Target, a phosphotyrosine protein phosphatase I domain-containing protein from Micrococcales: MSRRSRRSVPPVAVLTVCTGNICRSPLAEQMLRMRLRDDPRFEIGSAGLHAVVGAPMDPDAATQLRAHGGDPAGLIGEQLADEHADAADLILTMTRGQRDEVVRRHPRAARRTFTLAEFAALAGSGDIDRAADPRAVIDQAGRSRSTVRLTEDQDVPDPIDATAEVHAVVASQIVGLVDTIVRTLR

Starting design, a 66-residue minibinder: MPRKLSPEAEAFYELMKKMKESGEFEEYLETLTDKPLRYILRNYGEIFPEGVPIIRRVLRRKRRRR

Computed backbone of the complex, before any changes:
Amino acid sequence: MSRRSRRSVPPVAVLTVCTGNICRSPLAEQMLRMRLRDDPRFEIGSAGLHAVVGAPMDPDAATQLRAHGGDPAGLIGEQLADEHADAADLILTMTRGQRDEVVRRHPRAARRTFTLAEFAALAGSGDIDRAADPRAVIDQAGRSRSTVRLTEDQDVPDPIDATAEVHAVVASQIVGLVDTIVRTLR
Amino acid sequence: MPRKLSPEAEAFYELMKKMKESGEFEEYLETLTDKPLRYILRNYGEIFPEGVPIIRRVLRRKRRRR
């Protein structure tokens, strides 16, 4: 595990994005933080396209985060702004529609914005050198984007107002995708 | 407080209360989609009854646009 001073290389900023920032993107954010907690190369955050600003994590989503070993304390909804999009090295949305909206609002982020499923597929492919540094992996994924064809069932659906069972399925989906991404970025 | 809320939920309740007092609550709600509005009604409607008519008005307005 590499340790570097704060003066040498800035961390890779990863931003997870959904609509409300109270169900899916905070779960993805926290799972990424947990998997990468001893790796100073990364900073992880989340935001929403139409965020419930100031609200805590949805209680059913928070239950799922706890079931996967995380802690929802301190998580509040935050609106995606130009500053977030500009600062992020990697933007990971839950759905293709959200990816397209992020790119429409922030066109300079297009090459570094993916769905969770899209990036997991690209990052786990044989076209990515997993020994490369994280920025190189992100750049390779961006250049290889056309090699992946996504389907509707790969989007992470919005579990708000759904049953506890739907929340559990959505959480498991996010965790699996995060695990794939982390194996490539580490 | 009539119910035990997490610190974050209590802070959000106080934020919504302040927004209503300052006249900013309806504008805040207009930034949300339908599902978050129903989420607020479900989780906060009982403890924040004075906000409920405003939330329902915004929700009806967004549903008519569909």
């Amino acid at each position: 595990m590499s340790r570097r001073s704060r003066r040498s290389v800035p961390p890779v900023a990863v931003l997870t994005v959904c609509t409300g920032n109270i169900c899916r993107s905070p779960l993805a954010e926290q799972m990424l933080r947990m998997r990468l907690r001893d790796d100073p190369r990364f900073e992880i955050g989340s935001a929403g396209l139409h965020a419930v600003v100031g609200a805590p994590m949805d209680p059913d989503a928070a239950t799922q985060l706890r079931a996967h070993g995380g802690d929802p304390a301190g998580l509040i909804g935050e609106q995606l702004a130009d500053e977030h999009a500009d600062a992020a090295d990697l933007i990971l949305t839950m759905t293709r529609g959200q990816r397209d909206e992020v790119v429409r609002r922030h066109p300079r982020a297009a090459r570094r914005t993916f769905t969770l499923a899209e990036f997991a597929a690209l990052a786990g492919s044989g076209d990515i050198d997993r020994a490369a540094d994280p920025r190189a992996v992100i750049d390779q994924a961006g250049r290889s984007r056309s090699t992946v064809r996504l389907t509707e069932d790969q989007d992470v659906p919005d579990p708000i107002d759904a049953t506890a069972e739907v929340h559990a399925v959505v959480a498991s989906q996010i965790v699996g995708l995060v695990d794939t991404i982390v194996r490539t970025l580490r | 407080m009539p119910r035990k809320l997490s610190p974050e939920a209590e802070a959000f309740y106080e934020l919504m209360k302040k927004m209503k007092e300052s006249g900013e609550f309806e504008e805040y709600l207009e930034t949300l989609t339908d599902k978050p509005l129903r989420y607020i009604l479900r989780n906060y409607g009982e403890i924040f009854p004075e906000g409920v008519p405003i939330i329902r008005r915004v929700l009806r307005r967004k549903r008519r646009r569909r």

The site is made almost entirely of target loops. One stretch, H50 through P56, offers small hydrophobic side chains and exposed backbone. Nearby, the target's I22 and I160 sit among the acidic D58 and D161.

Binder helix 1 lays E8 and F12 around target P56, and Y28 on helix 2 hydrogen bonds to the backbone of target V53. Helix 3 brings K35, R38, Y39 and R42 to the mixed hydrophobic and acidic patch. Nothing here is measured in a lab: the structures and the effects of substitutions are all computed. Each round is compared with the parent sequence, meaning the best design up to that point.

Round 1 pairs Y39F with R42A, and the pair is predicted to be neutral for binding. On binder helix 3, F39 still rests against target I22 and D58 but no longer reaches I160, while A42 gives up the arginine's salt bridges to target D58 and D161. Apparently the starting design can spare both the hydroxyl and that charge while an aromatic ring remains. Neither substitution is kept.

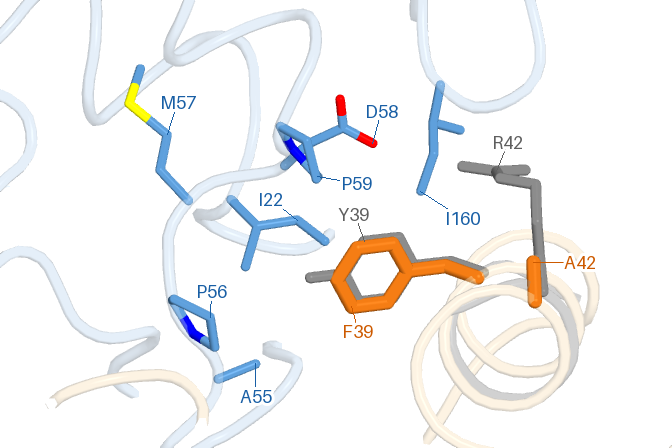
Y39F and R42A near target I22, D58 and I160, with old side chains in gray, new ones in orange and target residues in blue. Here and below, any dashes link polar atoms that lie close in one sampled model; only those that persist from model to model count as bonds in the text.

In round 2, the P36H variant gains a great deal of predicted affinity. The proline, early in binder helix 3, touches target V52, and histidine keeps that contact while extending to target T19. Elsewhere, binder K35 gains a salt bridge to target D158, and binder Y39 a hydrogen bond to target D58. The likely explanation is that the larger ring spans two target loops and seats the helix better. P36H enters the parent sequence.

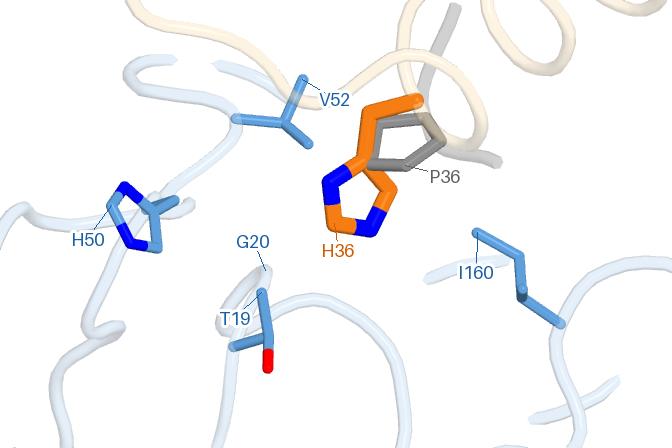
P36H among target T19, G20, H50, V52 and I160.

Round 3 tries R63E, and the binder's modelled hold on the target is essentially unchanged. This helix 4 position makes no lasting target contact with either charge, which probably explains the indifference. R63 stays.

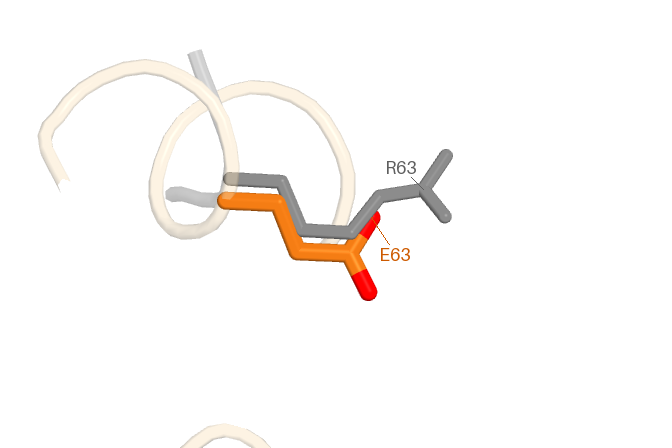
R63E, with no target residue near enough to draw.

Round 4 brings Y39N, which is predicted to make the binder bind far worse. The parent's tyrosine lies against target I22, D58 and I160 and hydrogen bonds to D58. The variant cannot be placed reliably on the target, so its contacts are unknown. Asparagine can form hydrogen bonds, but it is presumably too short and polar to replace a ring against two isoleucines. Y39 is retained.

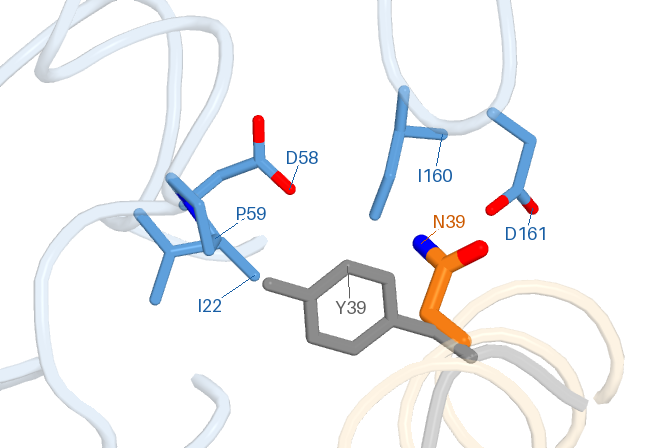
Y39N laid onto the earlier design's pose, near target I22, D58 and I160.

With A9E and K18E in round 5, computed binding stays about where it was. Both are on binder helix 1. A9 only grazes target P56, and the longer glutamate makes fuller contact, while position 18 stays clear of the target. That extra packing brings no evident benefit in this pairing, and the parent sequence stands.

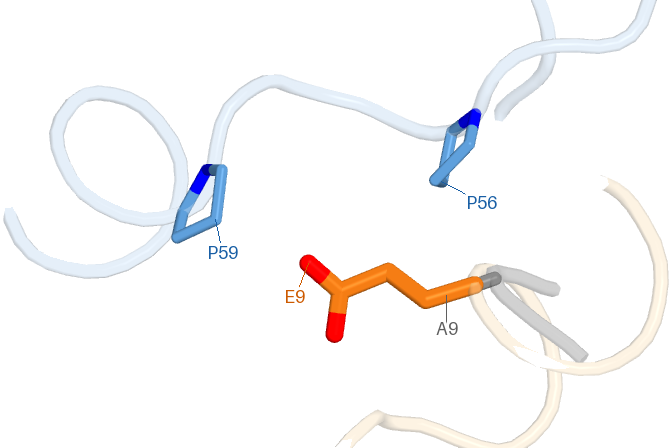
A9E beside target P56 and P59.

Round 6 combines T31K and T33P, which together come out neutral for predicted binding. Position 31 on binder helix 2 brushes target H50 before and after, and proline at loop position 33 leans on H50 as threonine does. Binder H36 gains a hydrogen bond to the backbone of target H50, but binder K35 loses its packing against target I160 and comes near the like-charged target R24. These shifts may cancel. Neither substitution is adopted in this round.

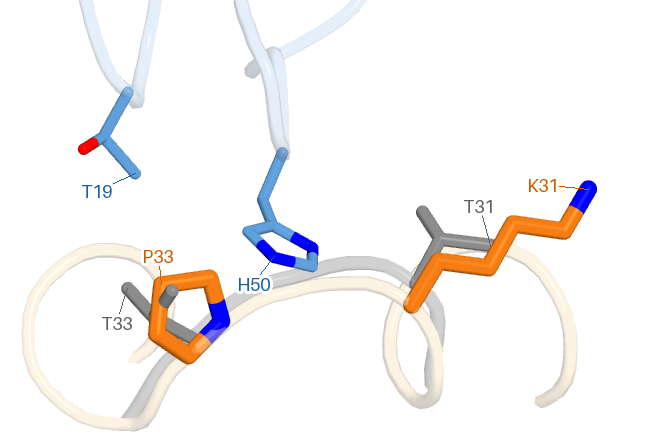
T33P and T31K with target T19 and H50.

In round 7, the variant carrying R3F and Y28L loses predicted affinity. Leucine at binder position 28 still touches target V53, but has no hydroxyl to bond with its backbone. In the binder's N-terminal loop, F3 loses the arginine's faint contact with target P59. The missing hydrogen bond looks the likelier cause, though neither substitution is tested alone. Both are dropped.

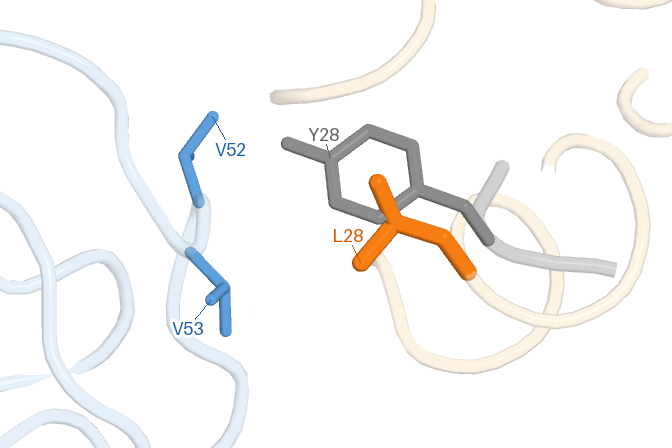
Y28L next to target V52 and V53.

Round 8 tests R3I with Y28I, and the modelled hold on the target is much weaker. Binder position 3 again loses its slight touch on target P59, and now position 28 loses both the hydrogen bond and the packing at target V53. Isoleucine branches close to the backbone and may fail to reach a surface that leucine still can. That would fit the larger loss, although position 3 differs too. The parent keeps R3 and Y28.

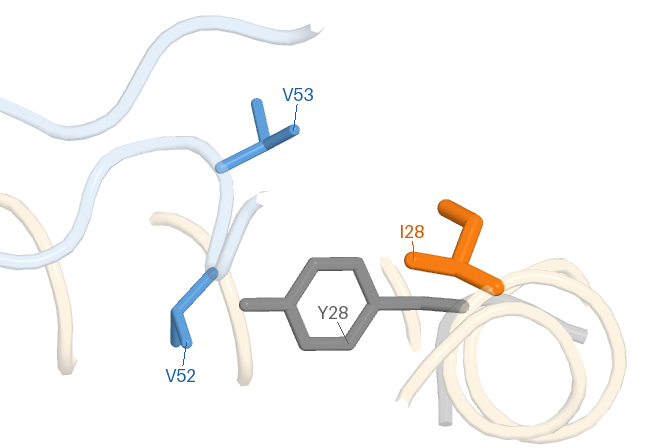
Y28I next to target V52 and V53.

Round 9 is R56E, and the binder is expected to bind much as before. Neither side chain engages the target from this spot on helix 4, so the charge reversal seems to have little to act on. It is not carried forward.

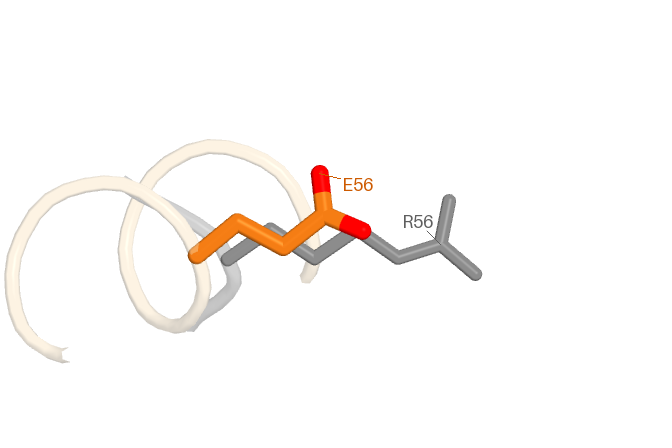
R56E, with no target residue within drawing range.

When it comes to K20V and T31K in round 10, predicted binding gets better. The contacts do not explain why: position 20 on binder helix 1 has no stable target contact either way, and position 31 still only skims target H50. T31K also appears in the neutral round 6, but with a different partner, so neither substitution can take the credit alone. Both join P36H in the parent sequence.

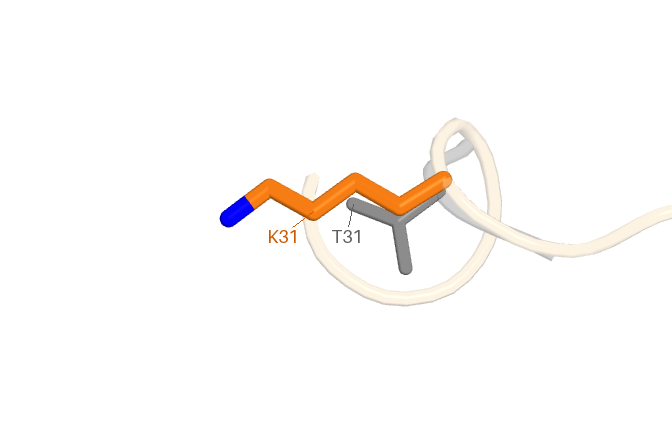
T31K, with no target residue close enough to show.

Round 11 introduces T33E, which is computed to be neutral for binding. The binder's loop residue moves its contact from target H50 to T19. Binder R38 gains a salt bridge to target D161, while binder K35 approaches the positive target R24. Binder Y39 trades its hydrogen bond to target D58 for one to the backbone of target P56. This reads as a rearrangement without net gain, and T33 stays.

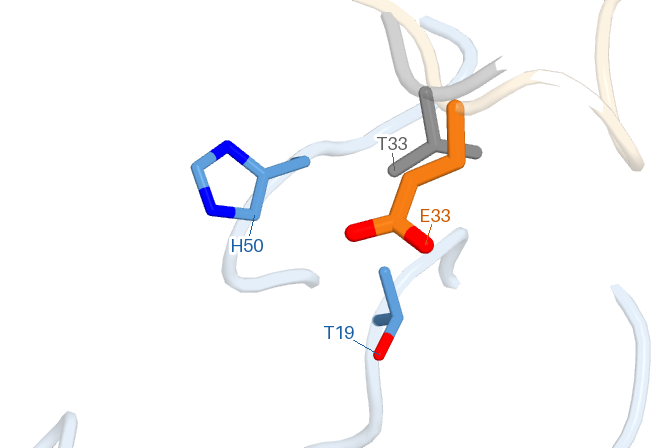
T33E with target T19 and H50.

In round 12, the S6T variant keeps its predicted affinity. It adds a methyl group at a binder loop position where neither residue holds a contact with the target. The parent sequence is left as it is.

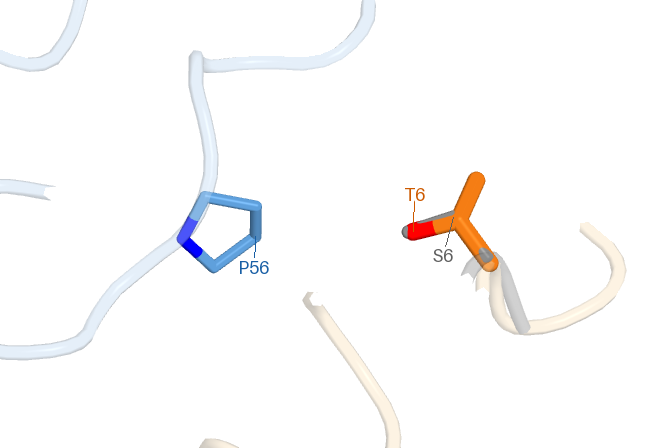
S6T with target P56.

Round 13 couples Y39G with R42Y, and the binder's computed hold is far weaker. G39 gives up the contacts with target I22, D58 and I160 and merely grazes target V53. Y42 loses the salt bridge to target D161 without finding a new partner, and the binder adopts a different pose. Glycine removes the ring and may also loosen helix 3. Rounds 1 and 4 point to position 39 as the probable cause, though R42Y could contribute. Both are discarded.

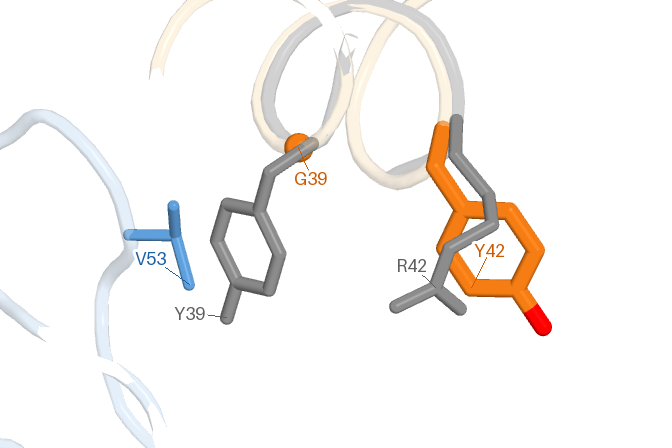
Y39G and R42Y near target V53, with the old binder laid onto the new pose.

Round 14 makes R61E and R65Q, which leave the binder binding about the same in the prediction. Both lie on helix 4, with no persistent target contact before or after, so their positive charge appears dispensable. Neither is taken up.

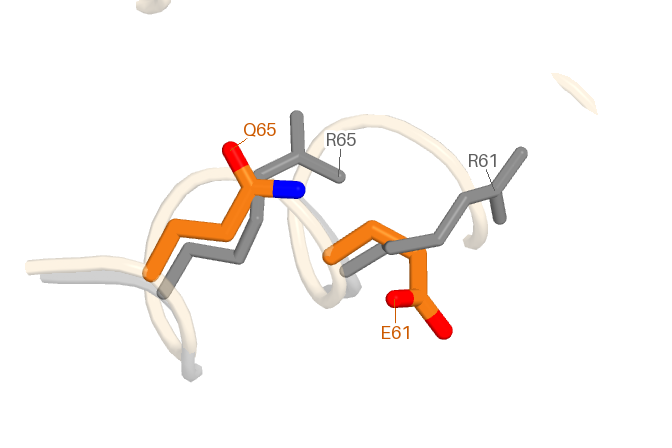
R61E and R65Q, with no target residue near enough to draw.

Round 15 repeats R63E on the current parent sequence, and predicted binding stays where it was. As in round 3, neither arginine nor glutamate settles against the target, and R63 remains.

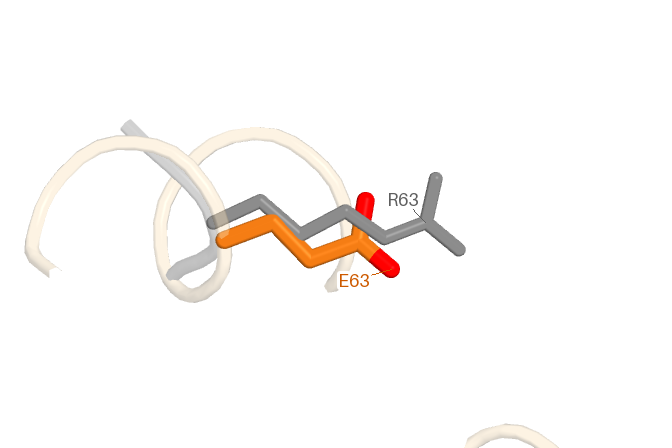
R63E, with no target residue in drawing range.

Round 16 joins T33E to G45L, a combination modelled as neutral for binding. Binder E33 again shifts from target H50 to T19, and L45 on helix 3, like the glycine, finds no steady partner. Binder R38 pairs with target D161, and binder K35 packs against target D158 but nears target R24. Binder Y39 loses its hydrogen bond to target D58. Given round 11, the leucine seems to add little, and neither substitution is kept.

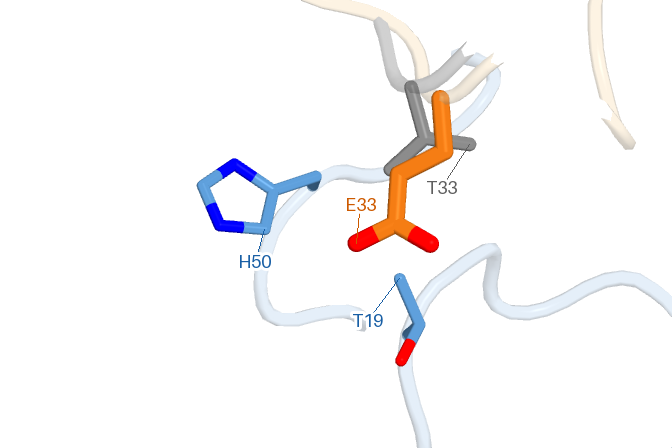
T33E beside target T19 and H50.

In round 17, the variant with K35R and I40W loses a great deal of predicted affinity. Binder R35 keeps the salt bridge to target D158, packs against D158 and I160, and adds hydrogen bonds to both their backbones. Binder Y39 also gains contact with target D161, while W40 loses only the isoleucine's light touch on target V52. These contacts do not account for the drop. A bulky tryptophan might disturb how helix 3 packs within the binder, but the two substitutions are not separated. Both are rejected.

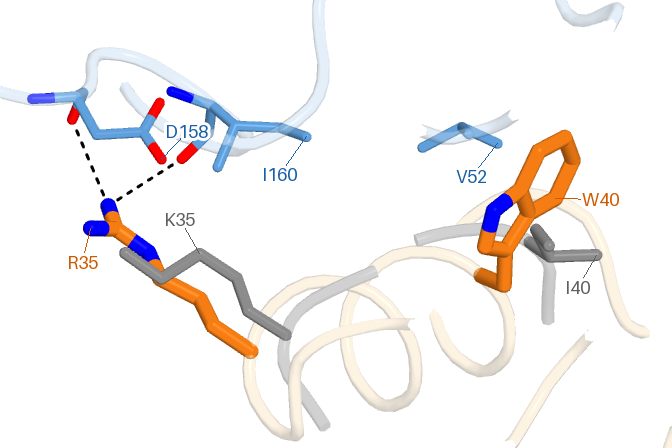
K35R and I40W with target V52, D158 and I160.

The best design overall comes from round 10. It carries K20V, T31K and P36H, has a confidently modelled interface, and is predicted to bind far better than the start.

Final sequence: MPRKLSPEAEAFYELMKKMVESGEFEEYLEKLTDKHLRYILRNYGEIFPEGVPIIRRVLRRKRRRR

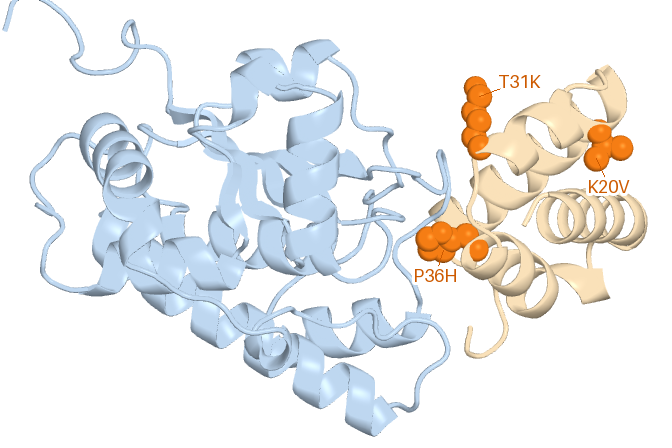
The whole final complex, with the target in pale blue, the binder in pale orange and the side chains changed by K20V, T31K and P36H as orange spheres.

For this target, the predictions favor rings that lie against its loops, backed by polar contacts. Histidine at binder position 36, spanning target T19 and V52, is the one large gain traceable to a single substitution. Position 39 calls for an aromatic ring against target I22 and D58, with phenylalanine tolerated in the starting design. Position 28 appears to prefer tyrosine, which both packs against target V53 and bonds to its backbone. Binder E8 and F12 cover the surface around target P56, though neither is varied. The pair V20 and K31 is favored for reasons the contacts leave open.

Binder K35 and R42 supply positive partners for target D158 and D161, but added salt bridges or hydrogen bonds do not reliably improve predicted binding. Position 33 is tolerant, and the charge changes on helix 4 make little difference. The predictions argue against small residues at 39, against the aliphatic replacements at 28 made alongside changes at 3, and against combining K35R with I40W.